Engineer: The target is a DUF503 domain-containing protein from Aquificaceae: MVVGVLMVELFMPENSSLKEKRYYMRSIKDRLRNQFNVSVAEIDHQDKWQRSSIAVVCAGSEYSYVQETLGKVRNFLDRNFPELIMSFKDKYLTPDM

The starting minibinder is: DSIFDLDPEKMSPEEYRRAVLEAAKGLGNEGLFAAVEMLFNLIDTVDPDSELFEVIEEGINALAKYIVEELEEEEEQ

In silico complex, binder last:
């Protein structure tokens, strides 16, 4: 089994409250979960109302499948939320470490 | 084996997230891998609209946060 984590940094300059941030973040997480076999988590609490960091976690039997899935997630975010994306970073974990 | 002894059916989402994060600190890579595998298998059997699904999801999220933070340190060495 391979575990891949895609970290996404988002900037939401139009947010004026934490309520707007929570609503927007829930929408992004729900859409990701509906379209991909992934789990989504908020990682960073700094800059709470305009910035978020999220981790998208995918597990699978092969590295290529996991990498492809996270690549599709990255493309989805770039297509649907291009003005929010600051950066992507990925990392992979295998059992022989 | 505190992470494998936790019962998400008896915990709130916040309680489970915190307990899983604490338990992860005592695991190496193979333990973290086993924990992720366990939770992914478990959540696959649970009704997505249930409170139990939300609890397990918070556990997975805690593991993801820990993995990213700890494995970044290892790559620098």

How does it sit on the target?

Analyst: It has no reliable placement. Every structure and binding outcome we discuss comes from computational prediction rather than measurement.

Engineer: Each step builds on the incumbent, the best design so far. Is binding lower or higher after Glu57 to Arg, in the binder's third helix?

Analyst: Lower, as predicted against the starting design. The substitution reverses a charge, but neither version settles clearly enough for contacts to explain the loss.

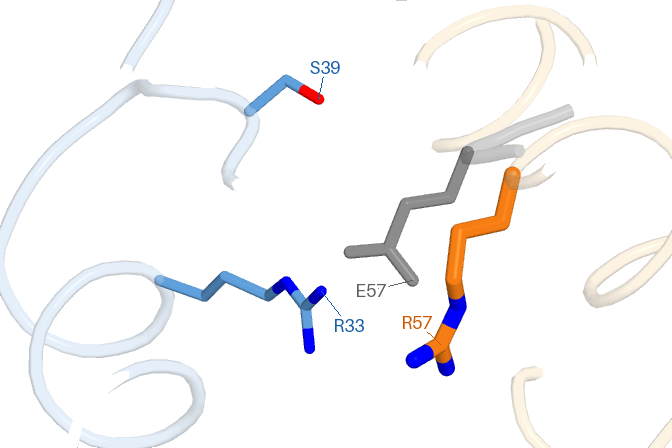
Glu57 to Arg with target Arg33 and Ser39, showing the old side chain in gray, the new in orange and target residues in blue. Throughout, dashed lines are the polar contacts of just the one model drawn; the discussion ignores those that don't recur across predictions.

Engineer: Is Glu37 to Ala, in the second helix, better, worse or the same?

Analyst: Predicted binding is worse. Trimming this acid to a methyl group leaves the placement uncertain.

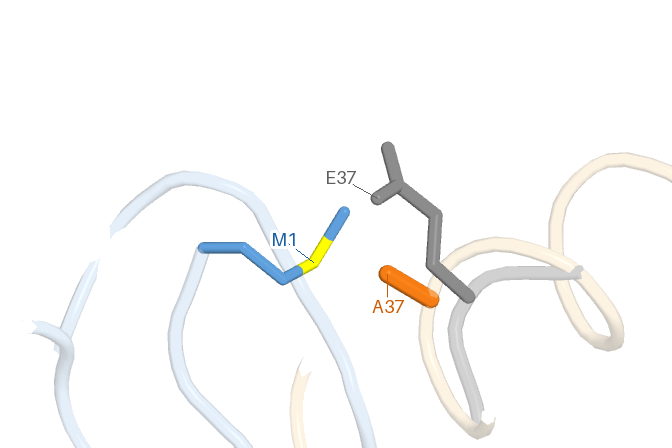
Glu37 to Ala, with target Met1.

Engineer: How would you classify Glu37 to Leu combined with Glu57 to Asp and Asn61 to Asp in the third helix?

Analyst: Decreased binding is predicted. With no dependable pose, there are no contacts to say which substitution matters.

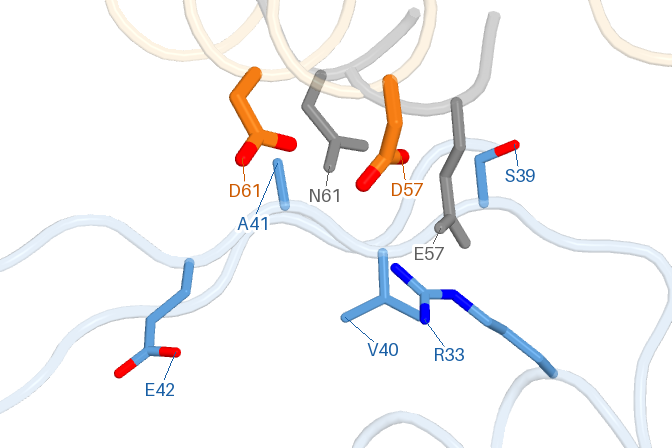
Asn61 to Asp and Glu57 to Asp, with target Arg33, Ala41 and Glu42.

Engineer: Is Lys65 to Gly, in the third helix, likely to strengthen binding?

Analyst: No, it is expected to weaken it. Glycine may loosen the helix, though the unsettled pose offers no evidence.

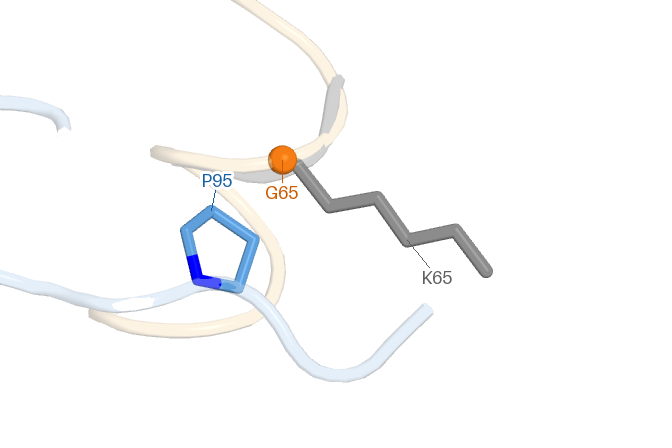
Lys65 to Gly with target Pro95, the old binder overlaid on the new pose.

Engineer: Does Glu57 to Leu make the binder stickier?

Analyst: No, less sticky in the prediction. Like arginine, leucine removes a possibly useful acid, but the placement remains unresolved.

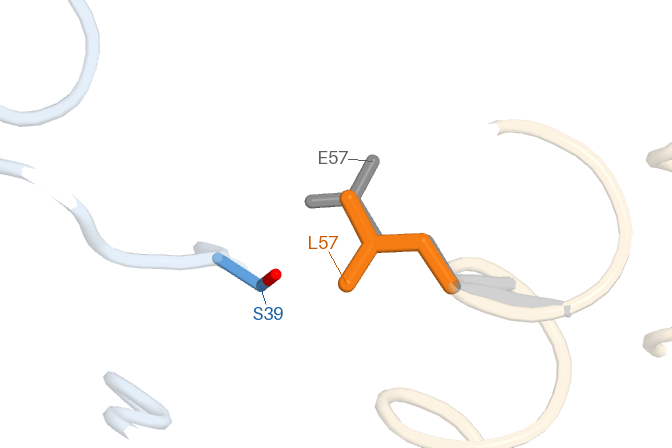
Glu57 to Leu with target Ser39, the old binder overlaid on the new pose.

Engineer: Is binding lower or higher after Val36 to Ala, in the second helix?

Analyst: Computed binding is lower. Alanine offers less hydrophobic surface, although no trustworthy contacts link that to the result.

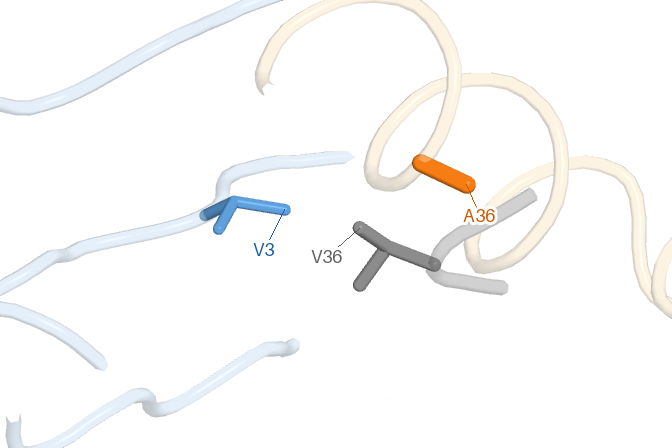
Val36 to Ala, with target Val3.

Engineer: Is Leu71 to Arg, in the third helix, better, worse or the same?

Analyst: About the same, by prediction. Exchanging a hydrophobic side chain for a charged one still gives no clear pose.

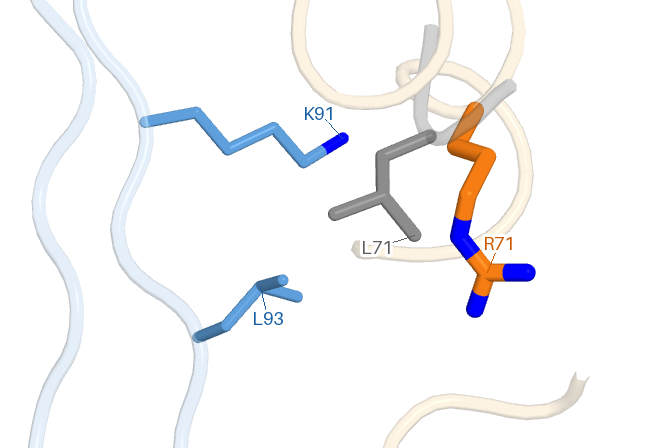
Leu71 to Arg, with target Lys91 and Leu93.

Engineer: Is binding increased, decreased or unchanged by Lys65 to Leu?

Analyst: Essentially unchanged in the model. The leucine only grazes target Met7 and Ile43, perhaps too lightly to matter. The starting design remains the incumbent.

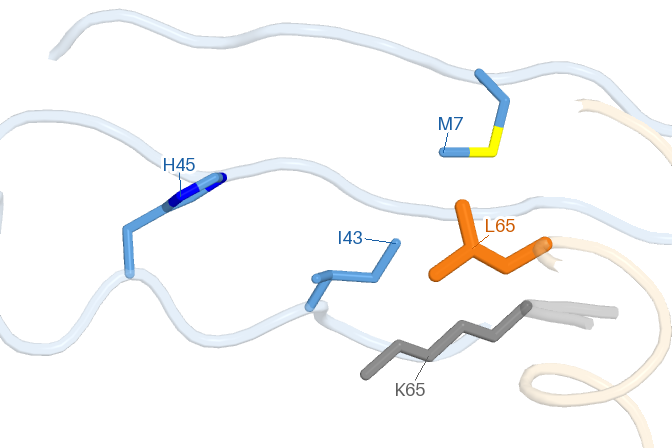
Lys65 to Leu, with target Met7, Ile43 and His45.

Engineer: Is Phe40 to Lys, in the second helix, likely to strengthen binding?

Analyst: Yes, the predicted gain is large, and this becomes the incumbent. Where phenylalanine had no defined placement, lysine hydrogen bonds to target Ser39 and lies against Val57, Cys58 and Ala59. Its hydrocarbon stem and polar tip plausibly suit this mixed patch better than an aromatic ring does.

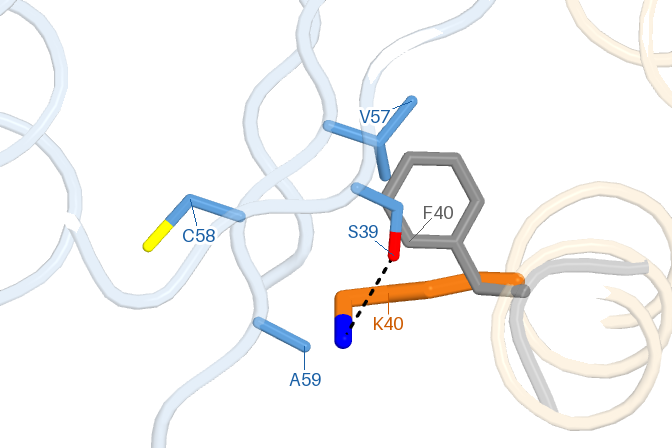
Phe40 to Lys with target Ser39, Val57, Cys58 and Ala59, the old binder overlaid on the new pose.

Engineer: Does Lys40 to Pro make it stickier?

Analyst: No, it is modelled as less sticky. Proline rests against target Val38 and Ser39 without lysine's hydrogen bond, and may distort the helix. The binder shifts, gaining a salt bridge to target Arg26 but losing hydrogen bonds from its own Asp44 and Glu57.

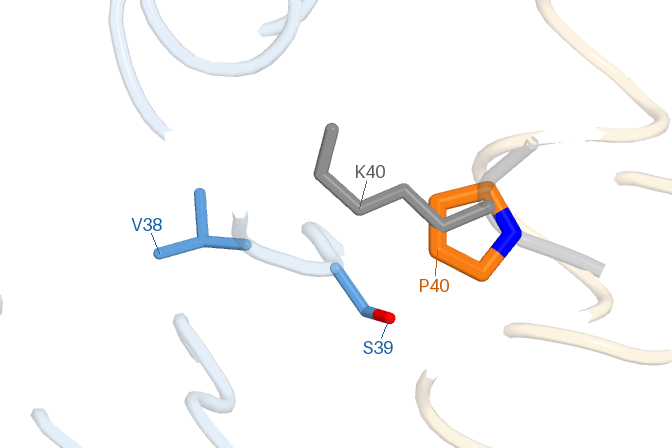
Lys40 to Pro with target Val38 and Ser39, the old binder overlaid on the new pose.

Engineer: Is binding lower or higher with Phe33 to Lys in the second helix, plus Glu57 to Asp and Val68 to Ile in the third?

Analyst: Lower, in the prediction. The pose moves, and binder Lys33 keeps part of the ring's packing while hydrogen bonding to the backbone of target Met1 and Thr94. Binder Asp57 pairs with target Arg33 instead of Lys29, and binder Ile68 keeps target Met7 but exchanges Lys89 and Asp90 for Val5. No single substitution can be blamed.

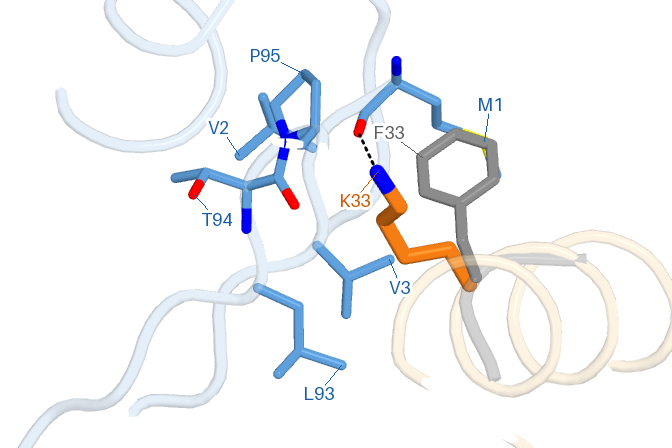
Phe33 to Lys with target Met1, Val3, Leu93 and Thr94, the old binder overlaid on the new pose.

Engineer: Is Ile67 to Glu, in the third helix, better, worse or the same?

Analyst: Predicted binding is far worse. Isoleucine lies against target Lys91 and Leu93, whereas the variant loses any reliable pose. Despite the nearby lysine, this spot appears to need hydrophobic packing more than a complementary charge.

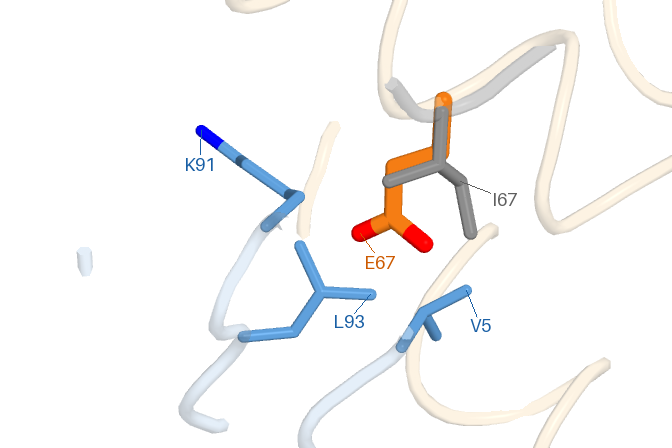
Ile67 to Glu with target Val5, Lys91 and Leu93, the variant overlaid on the earlier pose.

Engineer: How would you classify Ala64 to Arg, in the same helix?

Analyst: Sharply decreased binding is predicted. Alanine lightly brushes target Val5, Met7 and Ala55, and with arginine the binder no longer settles. There is probably no room for a long, charged side chain over that nonpolar surface.

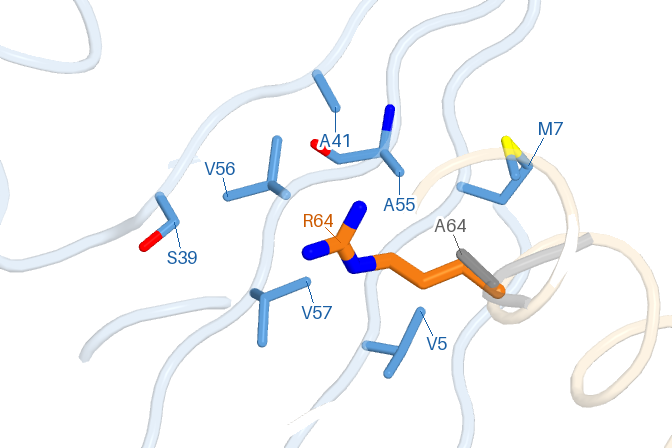
Ala64 to Arg with target Val5, Met7 and Ala55, the variant overlaid on the earlier pose.

Engineer: Are Glu37 to Leu, Phe53 to Trp and Asn61 to Asp together likely to strengthen binding?

Analyst: Yes, that is the prediction, and all three join the incumbent. Binder Glu37 only skimmed target Met1, while leucine packs against target Ala59. In the third helix, tryptophan turns a glancing contact with target Arg33 into packing, as suits a broad ring beside arginine. Binder Asp61 meets target Ala41 and the Glu42 backbone, replacing asparagine's hydrogen bonds and its contact with target Ile43. The pose also shifts, so the credit cannot be divided.

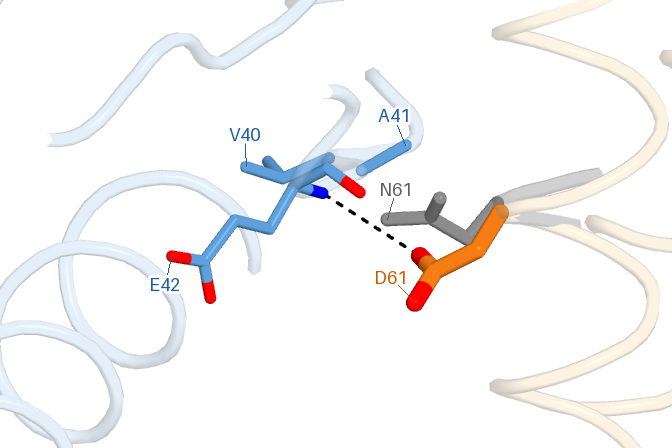
Asn61 to Asp with target Val40, Ala41 and Glu42, the old binder overlaid on the new pose.

Engineer: Does Glu30 to Asn, in the second helix, make it stickier?

Analyst: Yes, it is computed to be stickier and is carried forward. Glutamate hardly reached target Met1 and Pro95. Asparagine nestles against target Asp96 with hydrogen bonds involving both backbones, although binder Asn29 gives up one bond to that residue. Removing a negative charge near an aspartate may also ease repulsion.

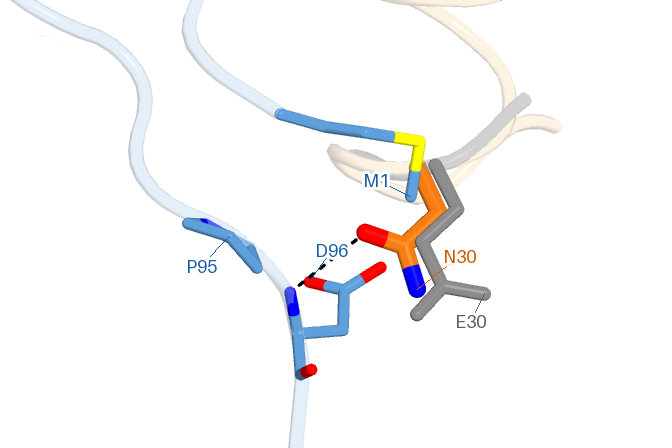
Glu30 to Asn, with target Met1, Pro95 and Asp96.

Engineer: Is binding lower or higher after Phe33 to Gly, Glu57 to Asp and Val68 to Ile?

Analyst: Modelled binding is lower. Glycine loses most of the ring's contact with target Met1, Val2, Val3, Ala59 and Gly60. The shorter acid keeps the salt bridge to target Arg33 but drops Lys29, while isoleucine adds target Ala55. This step alone cannot separate their effects.

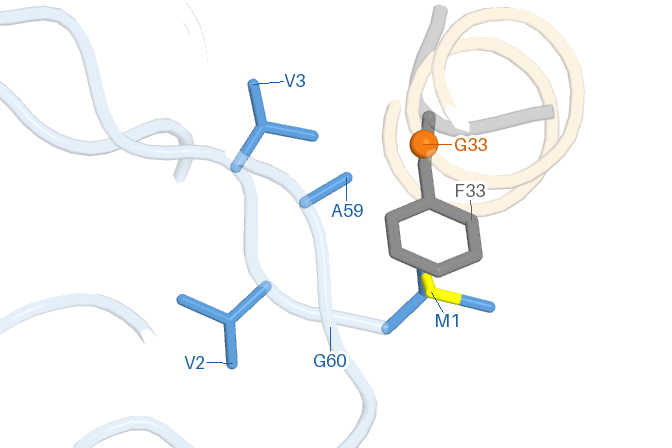
Phe33 to Gly, with target Met1, Val2, Val3, Ala59 and Gly60.

Engineer: Is Phe33 to Gly alone better, worse or the same?

Analyst: Worse, by prediction. Only faint contacts with target Met1, Val3 and Ala59 remain there, and binder Asn30 and Lys40 each lose a hydrogen bond. New packing by binder Leu37, Ile67 and Leu71 apparently cannot replace the ring.

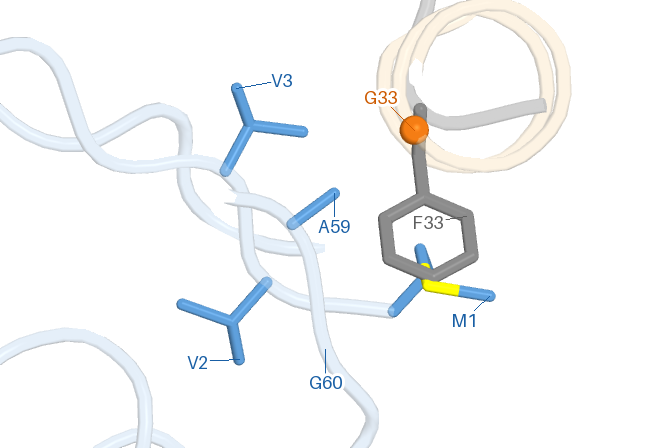
Phe33 to Gly, with target Met1, Val3 and Ala59.

Engineer: How would you classify Val68 to Ile alone?

Analyst: Decreased binding is expected. Valine sits against target Met7 and Ile43, while isoleucine meets Met7, Lys89 and Asp90. The binder shifts, its Asn29 losing a backbone hydrogen bond to target Asp96 and its Leu32 leaving target Leu93. The extra bulk may disturb the overall fit.

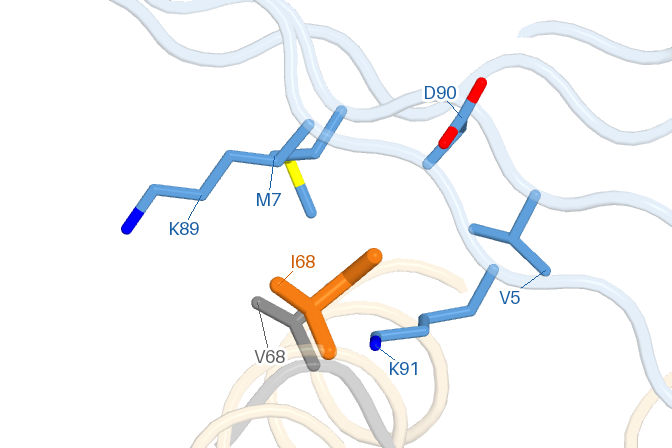
Val68 to Ile with target Met7, Lys89 and Asp90, the old binder overlaid on the new pose.

Engineer: Is Asp1 to Met, in a loop, likely to strengthen binding alongside Phe33 to Gly and Ile43 to Leu in the second helix?

Analyst: No, the combination is predicted to weaken it. The binder's first residue makes no lasting contact either way, and the new leucine gains only a slight touch on target Arg33. Glycine again strips away the ring's packing, the likeliest cause given its effect alone.

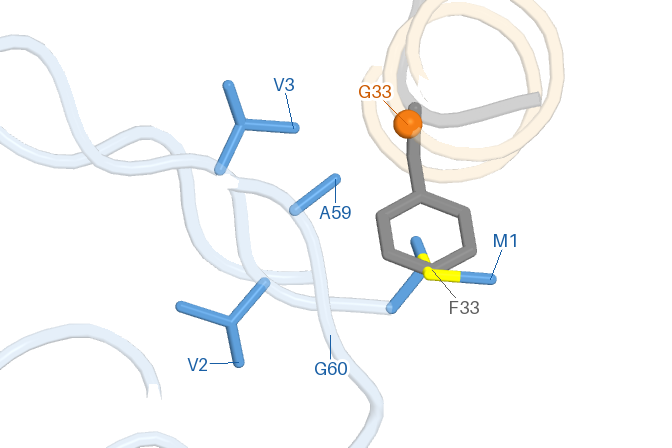
Phe33 to Gly, with target Met1, Val2, Val3, Ala59 and Gly60.

Engineer: Which design is best overall?

Analyst: The incumbent carrying Glu30 to Asn, Glu37 to Leu, Phe40 to Lys, Phe53 to Trp and Asn61 to Asp. It is predicted to bind far better than the start, with a confidently modelled interface.

Its sequence is: DSIFDLDPEKMSPEEYRRAVLEAAKGLGNNGLFAAVLMLKNLIDTVDPDSELWEVIEEGIDALAKYIVEELEEEEEQ

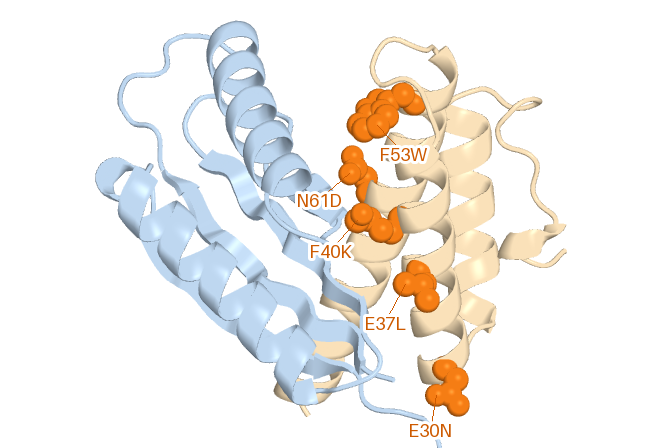
The final complex, with the target pale blue, the binder pale orange and side chains that differ from the start as orange spheres.

Engineer: What does this target want from a binder?

Analyst: The predictions favor two helices laying hydrophobic side chains across the target's strands. Binder Phe33 covers the target's first residues and Ala59, which binder Val36 and Leu37 also meet. Binder Leu32, Ile67 and Leu71 gather around target Leu93, and binder Val68 fits against target Met7 and Ile43.

Around that core, they favor matched polar groups. Binder Lys40, the substitution with the large predicted gain, ends up hydrogen bonded to target Asn37, while binder Asn29 and Asn30 engage the loop holding target Asp96. Binder Glu57 bridges to target Lys29 and Arg33, and binder Glu75 to target Lys89 and Lys91. Binder Leu37, Trp53 and Asp61 are supported only as a group.

On the binder, the predictions argue against glycine at position 33, proline at 40, a bulky charged residue at 64, an acid at 67, and even the small enlargement from valine to isoleucine at 68.